Q: The target is a thioredoxin family protein from a Gemmatimonadota bacterium: MKSCSVELVYFSGCPNAGLARDNIRAALLEVGRDDRWVEWDQEEAATPARYKPFSSPTVLVNGQDVQDVMGSPGTGMGRSCRAGDTPSVHQIVKAIRGNG

The starting nanobody, numbered sequentially, is: QVQLQESGGGLVMTGGSLRLSCAVSGRTDSINLIAWFRQAPGKEREFVSGMDWIQGNTYSADSVKDRFTISRDKTKNTVYLQMNSLKPEDTAVYYCAALASDSGYLTFARKTFNYWGQGTQVTVSS

The predicted pose of the binder on its target:
Amino acid sequence: MKSCSVELVYFSGCPNAGLARDNIRAALLEVGRDDRWVEWDQEEAATPARYKPFSSPTVLVNGQDVQDVMGSPGTGMGRSCRAGDTPSVHQIVKAIRGNG
Amino acid sequence: QVQLQESGGGLVMTGGSLRLSCAVSGRTDSINLIAWFRQAPGKEREFVSGMDWIQGNTYSADSVKDRFTISRDKTKNTVYLQMNSLKPEDTAVYYCAALASDSGYLTFARKTFNYWGQGTQVTVSS
């Protein structure tokens, strides 16, 4: 069985993290995978630096932002929390199936 | 339930190496994450390095990245922390911890871990 990591990157003040969690859960159900993923709170000092430039919320599948068409990592220099940019169920499903 | 017992701590000179072990027993099939935390005197317990028990992915705090490596021996149910290039600021009690949960999201935040070992002292002298 091929491993597939799913990670949610967010900051605790962002109201859209809950929707991202709902969308991850729905995507995992649709593809038949266990209901589990790892989360990183950007405001925690111990969170590795590679997670801090992402917008909140960002979903990574096997380390890749599901909203990143060209595979580029997030390049923002600050936290952003935009409701319209929350990763959708379909984007997450596509990333899981496309990556593996 | 899950039981954790650390070993391998001790006194080591700056630049030296140590390997910590964490013997894991009990209901090991319920574990989702396992991690090492450390606590220096007067400080809060902080995340050092962790592993997704199911998928094997590993994660490390920036302060120990490139120096510490978490690994697992599935045949012995033992988790290791290989610590290289040790510095005086690595001096702390090191704890092995496990997160055992039914489902949902996983985090390496200290408060979510429900099983802890007793700790092993690492002292790095200059």
């Amino acid at each position: 069985m091929k491993s597939c990591s799913v990670e949610l990157v967010y900051f605790s003040g962002c109201p859209n993290a809950g929707l991202a969690r709902d969308n991850i859960r729905a995507a995992l159900l649709e593809v038949g995978r266990d209901d589990r993923w790892v989360e990183w709170d950007q405001e925690e000092a111990a969170t590795p630096a590679r997670y801090k430039p992402f917008s909140s919320p960002t979903v990574l599948v096997n380390g890749q932002d599901v909203q990143d068409v060209m595979g580029s990592p997030g390049t923002g220099m600050g936290r952003s929390c935009r409701a319209g940019d929350t990763p959708s169920v379909h984007q997450i499903v596509k990333a899981i199936r496309g990556n593996g | 339930q899950v039981q954790l017992q650390e070993s391998g701590g001790g006194l080591v000179m700056t630049g030296g190496s140590l390997r910590l072990s964490c013997a894991v027993s009990g209901r090991t099939d319920s574990i989702n994450l396992i991690a090492w935390f450390r606590q220096a005197p007067g400080k809060e317990r902080e995340f050092v390095s962790g592993m997704d028990w199911i998928q094997g992915n590993t994660y490390s705090a920036d302060s120990v990245k490139d120096r510490f490596t978490i690994s697992r021996d599935k045949t012995k149910n033992t988790v290791y922390l290989q610590m290289n290039s040790l510095k005086p600021e690595d001096t702390a009690v090191y704890y092995c911890a496990a997160l055992a949960s039914d489902s949902g999201y996983l985090t390496f935040a200290r408060k979510t871990f429900n099983y802890w070992g007793q700790g092993t002292q690492v002292t790095v002298s200059s």

A: All structures and effects on binding here are computed, not measured, and reflect how a prediction model judges the interface.

Q: What does N57Y do in the binder's CDR2?

A: It ranks about the same, so the starting design remains the incumbent. Asn57 only grazes target Ser5. Tyrosine lies against target Ser3, Cys4 and Ser5 and hydrogen-bonds to the Ser3 backbone and target Asn62, yet the extra contact brings no predicted gain.

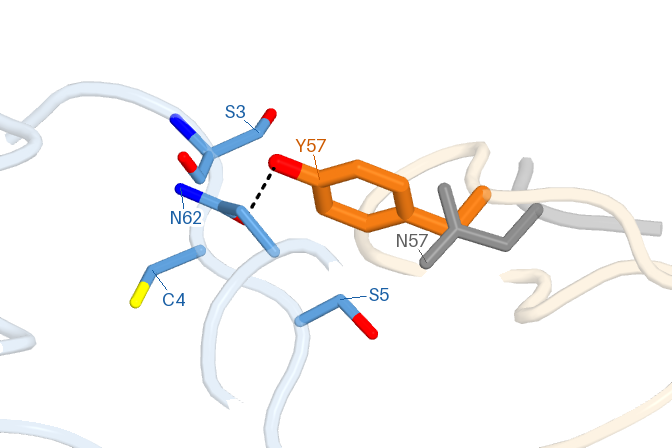
N57Y beside target Ser3, Cys4, Ser5 and Asn62, with the old side chain gray, the new one orange and target residues blue. Throughout, dashed lines are the polar contacts of just the one model drawn; a bond that most other predictions lack is treated as absent in the text.

Q: What about N32S/L106V, in CDR1 and CDR3?

A: The ranking holds level, and neither edit is kept. Ser32 replaces Asn32's hydrogen bond to target Arg36 with one involving backbone. Like leucine, Val106 touches target Val38 and pairs backbone to backbone with Trp37 and Glu39, as neighboring strands do in a sheet.

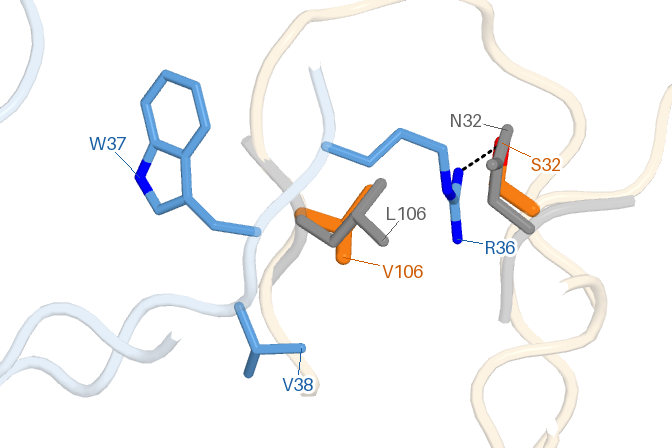
N32S/L106V near target Arg36, Trp37 and Val38.

Q: And F108L, in CDR3?

A: It is a poorer predicted binder. Both side chains rest against target Val38 and Trp40, but the broad aromatic ring probably covers this hydrophobic patch better than leucine does.

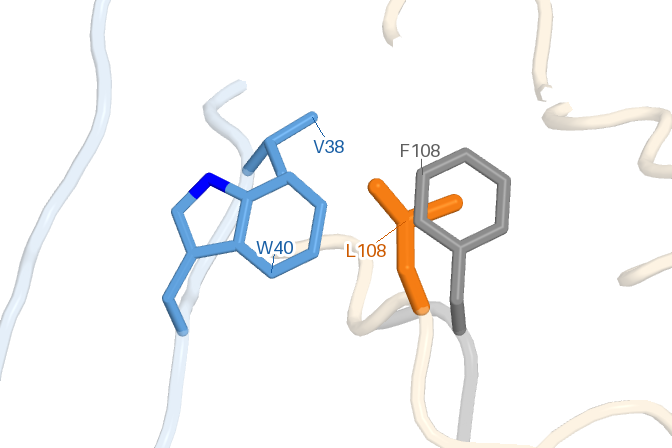
F108L with target Val38 and Trp40.

Q: How does D52N/L106H, in CDR2 and CDR3, fare?

A: It ranks far worse, and the model cannot place the mutant reliably. Asparagine lacks the charge behind Asp52's salt bridge to target Arg36, while histidine puts a polar ring where Leu106 meets target Val38. Their separate effects are unknown.

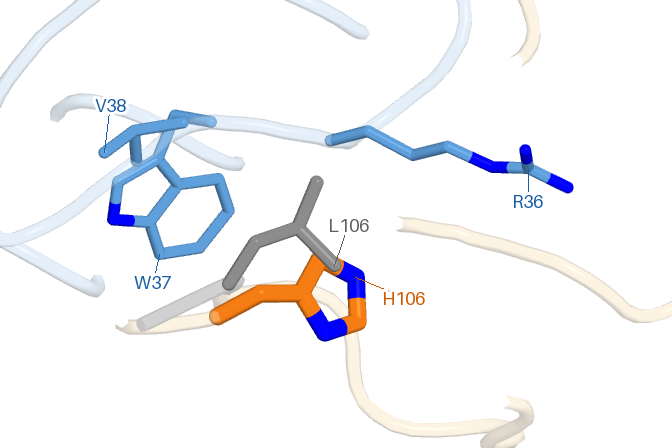
L106H near target Arg36, Trp37 and Val38.

Q: What happens with the adjacent CDR3 edits Y105D/L106I?

A: The modelled interface deteriorates sharply, leaving no trustworthy pose. Tyr105 lies against target Arg21, Trp37 and Glu39. Aspartate removes that ring and could repel Glu39, but isoleucine also alters the strand-pairing position, so neither edit can be singled out.

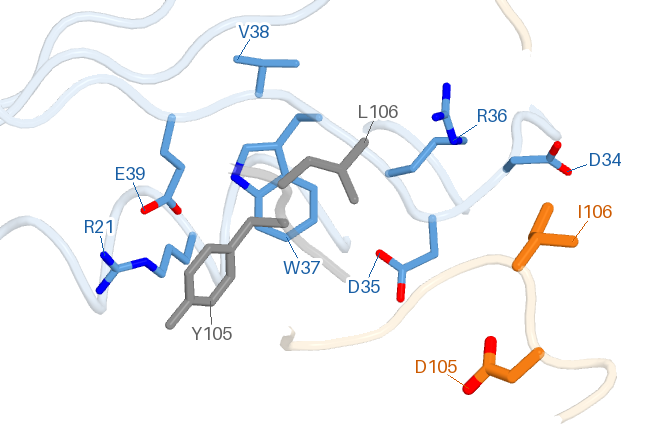
Y105D/L106I laid onto the incumbent's pose, near target Arg21, Trp37, Val38 and Glu39.

Q: What of T107I, one position along?

A: It is expected to hurt. Thr107 only brushes target Glu39, and isoleucine brushes both Glu39 and Tyr10. A polar side chain may suit the acidic neighbor better, though such faint contacts explain little.

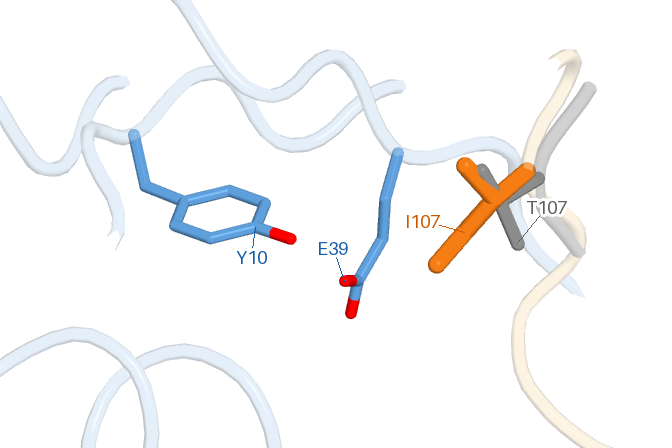
T107I with target Tyr10 and Glu39.

Q: How does G104S, also in CDR3, compare?

A: It is a better predicted binder and becomes the incumbent. Gly104 skims target Asp35, Arg36 and Trp37. Serine nestles against Asp35 and Trp37, hydrogen-bonds to Asp35's side chain and backbone, and adds a backbone bond with Trp37, plausibly extending the strand pairing. Elsewhere, binder Asn57 gains a hydrogen bond to target Ser3, while binder Asn32 loses its bond to Arg36.

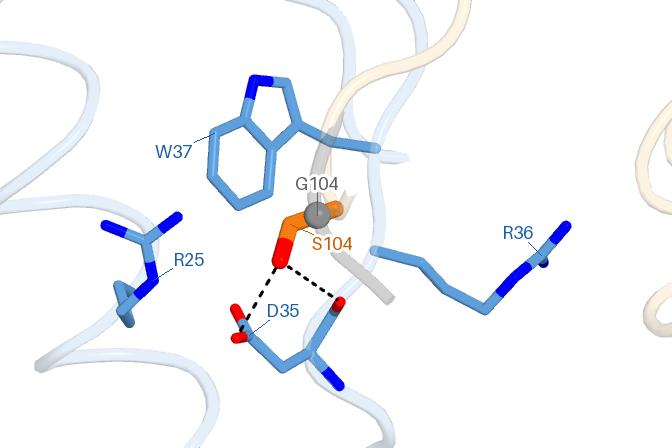
G104S among target Arg25, Asp35, Arg36 and Trp37.

Q: With Ser104 in place, what does L106I do alone?

A: It ranks far worse, with no dependable placement on the target. Leu106 supplies backbone bonds to target Trp37 and Glu39. Isoleucine branches closer to the backbone, but so does valine, which is tolerated alongside N32S, so branching alone is an inadequate explanation.

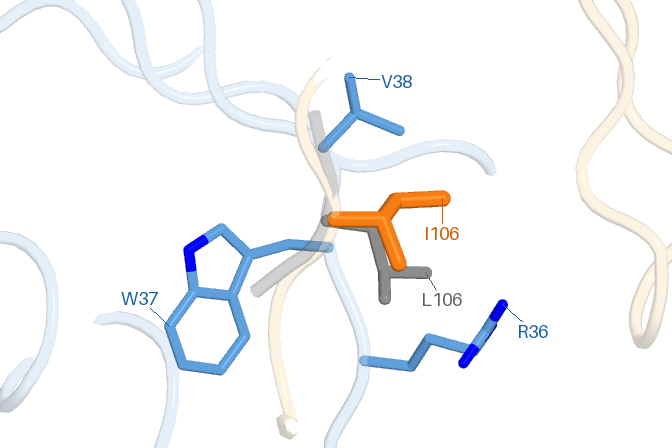
L106I near target Arg36, Trp37 and Val38.

Q: And Q55T/L106I, which adds a CDR2 edit?

A: This pair is predicted to impair binding severely. Gln55 has glancing contacts with target Ser3, Cys4, Arg33 and Arg36, and threonine retains only the last. Ile106 keeps the backbone pairing and touches target Val38. Binder Phe47 shifts from target Trp40 to Ala46, while binder Asn57 and Tyr59 lose contact with target Ser5 and Glu7, respectively. Isoleucine alone suffices for a drop this large.

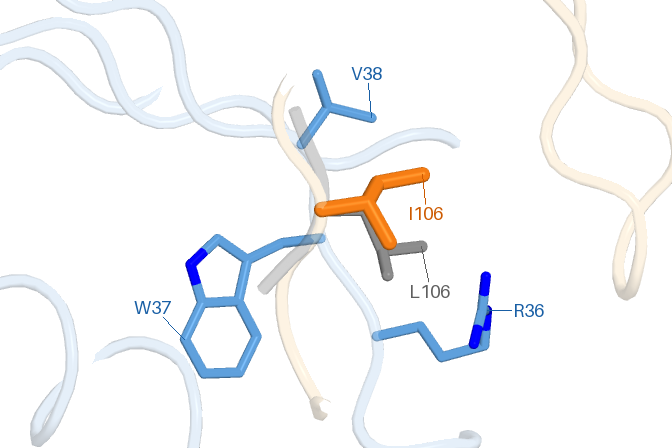
L106I, from the Q55T/L106I mutant, beside target Arg36, Trp37 and Val38.

Q: What does I54S do in CDR2?

A: The predicted binding is essentially unchanged, and the incumbent stays. Ile54 leans against target Arg36, whereas serine has no lasting contact. Binder Asp52 also loses its salt bridge to Arg36, binder Phe47 leaves target Trp40, and binder Asp62 loses a bond to target Arg50's backbone. These contacts appear dispensable here.

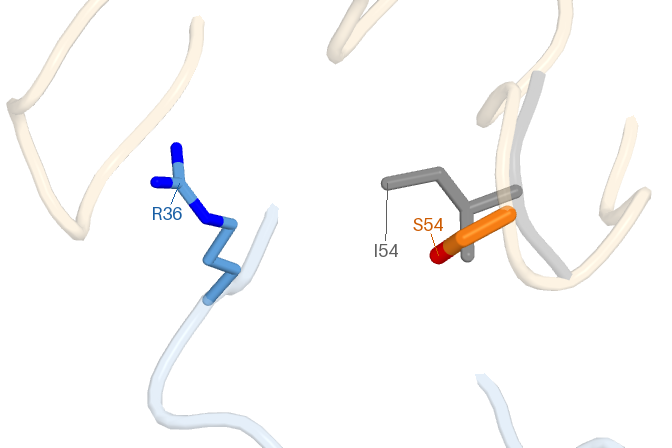
I54S with target Arg36.

Q: Back in CDR3, what about S104V?

A: The modelled interface deteriorates. Valine only grazes target Arg25 and Trp37, giving up serine's hydrogen bonds to Asp35 and Trp37. New contacts from binder Asn32 and Gln55 to target Arg36, and Leu106 to target Val38, do not compensate. The position seems to prefer a small polar side chain.

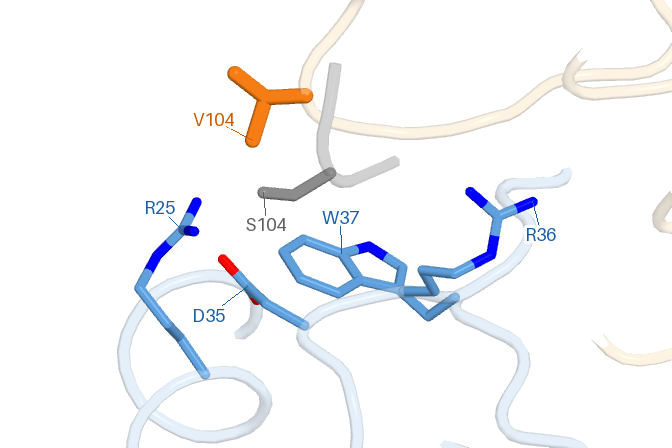
S104V among target Arg25, Asp35, Arg36 and Trp37.

Q: How does N32D/L106I, in CDR1 and CDR3, rank?

A: Far worse, and the model settles on no convincing arrangement. Asn32 has only faint contact with target Arg36, whose charge could suit aspartate. Any such benefit fails to offset isoleucine at the strand-pairing position, already costly by itself.

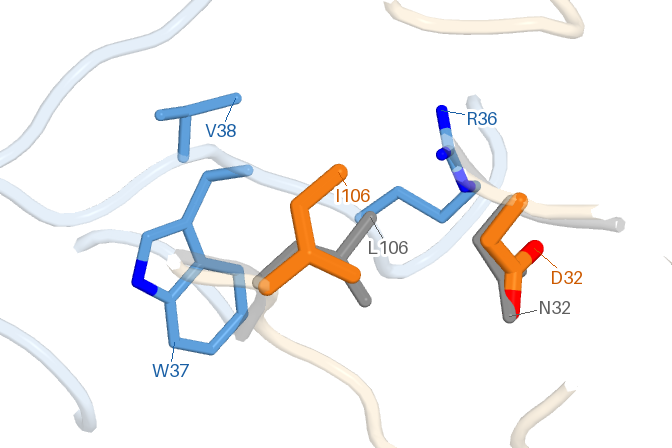
L106I, from the N32D/L106I mutant, near target Arg36, Trp37 and Val38.

Q: What about D52T/A109Y, in CDR2 and CDR3?

A: The pair is predicted to improve binding, and both edits carry forward. Thr52 trades the salt bridge with target Arg36 for a light touch on Val38. Ala109 has no persistent contact, but tyrosine reaches target Asp41 and Glu44, hydrogen-bonding to Asp41's backbone and Thr47. Its long, hydroxyl-tipped ring plausibly suits this polar patch, though neither edit is tested alone.

Binder Ser101 and Ser103 also gain backbone hydrogen bonds to target Arg36, and binder Gln55 meets target Asp35. The Phe47 and Ile54 contacts with target Trp40 and Arg36 disappear, as does a Ser104 bond to Asp35.

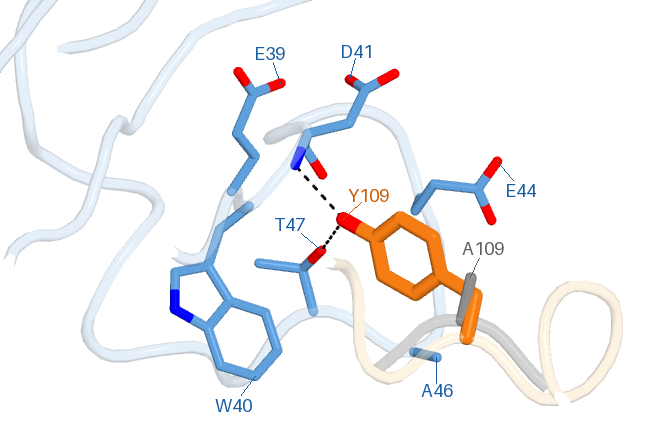
A109Y near target Asp41, Glu44 and Thr47.

Q: What does L106I do on this incumbent?

A: It is a much poorer predicted binder. The backbone bonds to target Trp37 and Glu39 survive, while the side chain moves from target Arg36 to Val38 and binder Asn32 settles against Arg36. These modest shifts do not explain so large a loss.

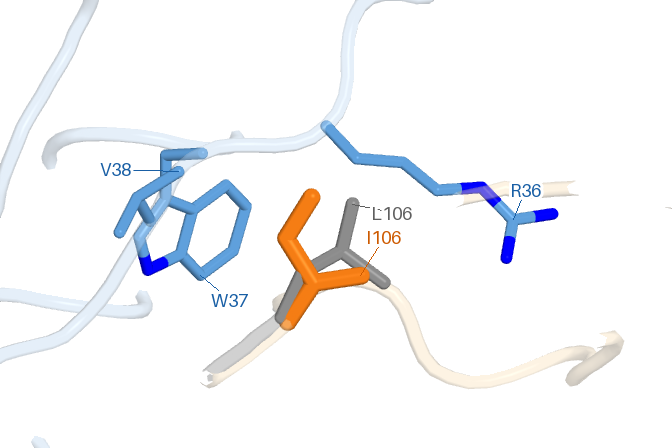
L106I beside target Arg36, Trp37 and Val38.

Q: And S101T, earlier in CDR3?

A: It is expected to help, and the mutant takes over as incumbent. Both residues make a backbone hydrogen bond to target Arg36, and binder Asn57 gains a bond to target Cys4's backbone. Threonine's extra methyl may steady the loop, but the contacts do not establish that.

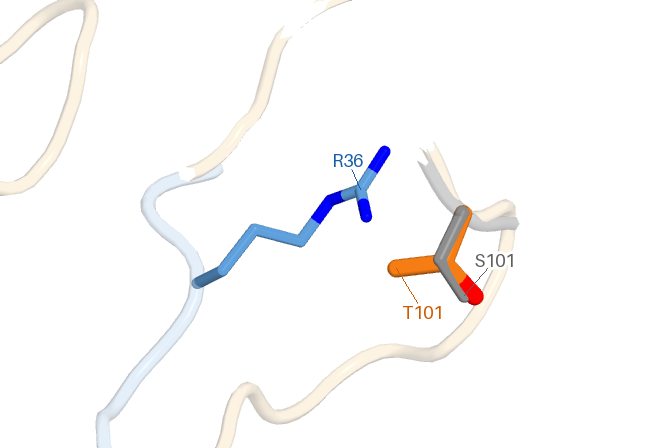
S101T with target Arg36.

Q: What does N32D do by itself in CDR1?

A: It ranks about level and is not kept. Aspartate turns a faint contact with target Arg36 into a salt bridge. Binder Ser104 regains hydrogen bonds to target Asp35, binder Gln55 moves from Asp35 to target Asp34, and binder Asn57 loses its bond to target Cys4. These exchanges may cancel out.

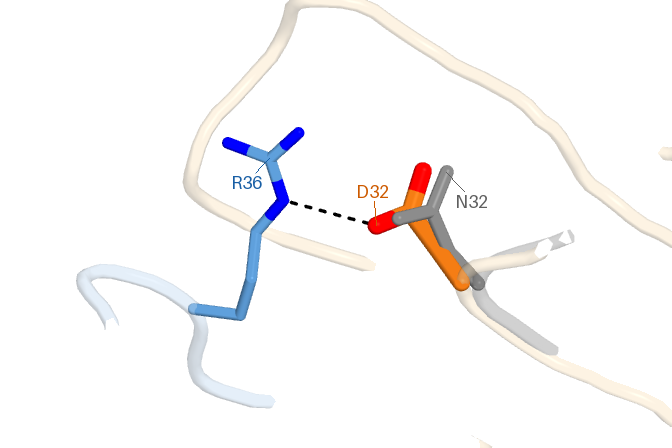
N32D with target Arg36.

Q: How does L106I fare with Thr101 present?

A: It ranks worse, though less drastically than before, and Leu106 stays. Isoleucine keeps the backbone pairing and the target Arg36 contact, and adds Val38. Binder Asn32 and Tyr109 gain contacts with target Arg36 and Ala46, respectively. However, binder Gln55 no longer rests against target Asp35, and framework Ser60 and Asp62 lose their hydrogen bond and salt bridge to target Arg50, suggesting a wider shift in fit.

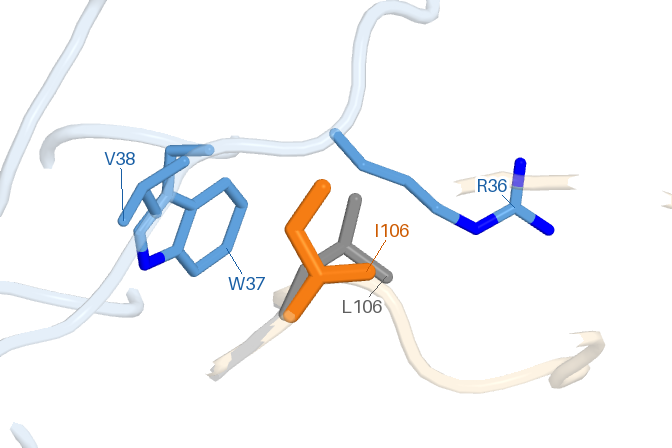
L106I next to target Arg36, Trp37 and Val38.

Q: Which design is best overall?

A: The one carrying D52T/S101T/G104S/A109Y, which ranks far better than the start and has a confidently predicted interface: QVQLQESGGGLVMTGGSLRLSCAVSGRTDSINLIAWFRQAPGKEREFVSGMTWIQGNTYSADSVKDRFTISRDKTKNTVYLQMNSLKPEDTAVYYCAALATDSSYLTFYRKTFNYWGQGTQVTVSS

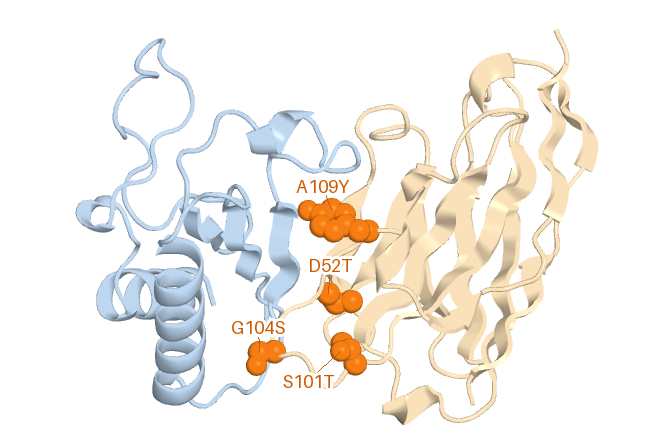
The whole final complex, with the target pale blue, the binder pale orange and side chains that differ from the start as orange spheres.

Q: What does this target want from a binder?

A: The predictions favor a CDR3 that pairs with the target strand from Trp37 to Glu39. Leucine is the safest choice at binder position 106, flanked by aromatics: Tyr105 against target Arg21, Trp37 and Glu39, and Phe108 over Val38 and Trp40. They also favor small, polar Ser104 beside target Trp37, Thr101 with its backbone bond to Arg36, and, as a pair, Thr52 and Tyr109, the latter reaching target Asp41, Glu44 and Thr47.

In support, binder Gln55 bonds to target Asp35, Asn57 to Cys4, and Tyr59 covers Glu7, Val38 and Trp40, while framework Ser60 and Asp62 hold the target's Pro48 to Arg50 stretch.

The predictions argue against isoleucine at binder position 106 above all, and against valine at 104, isoleucine at 107, leucine at 108 and the D52N/L106H pair. A salt bridge to target Arg36 appears optional, and extra contacts alone do not guarantee better predicted binding.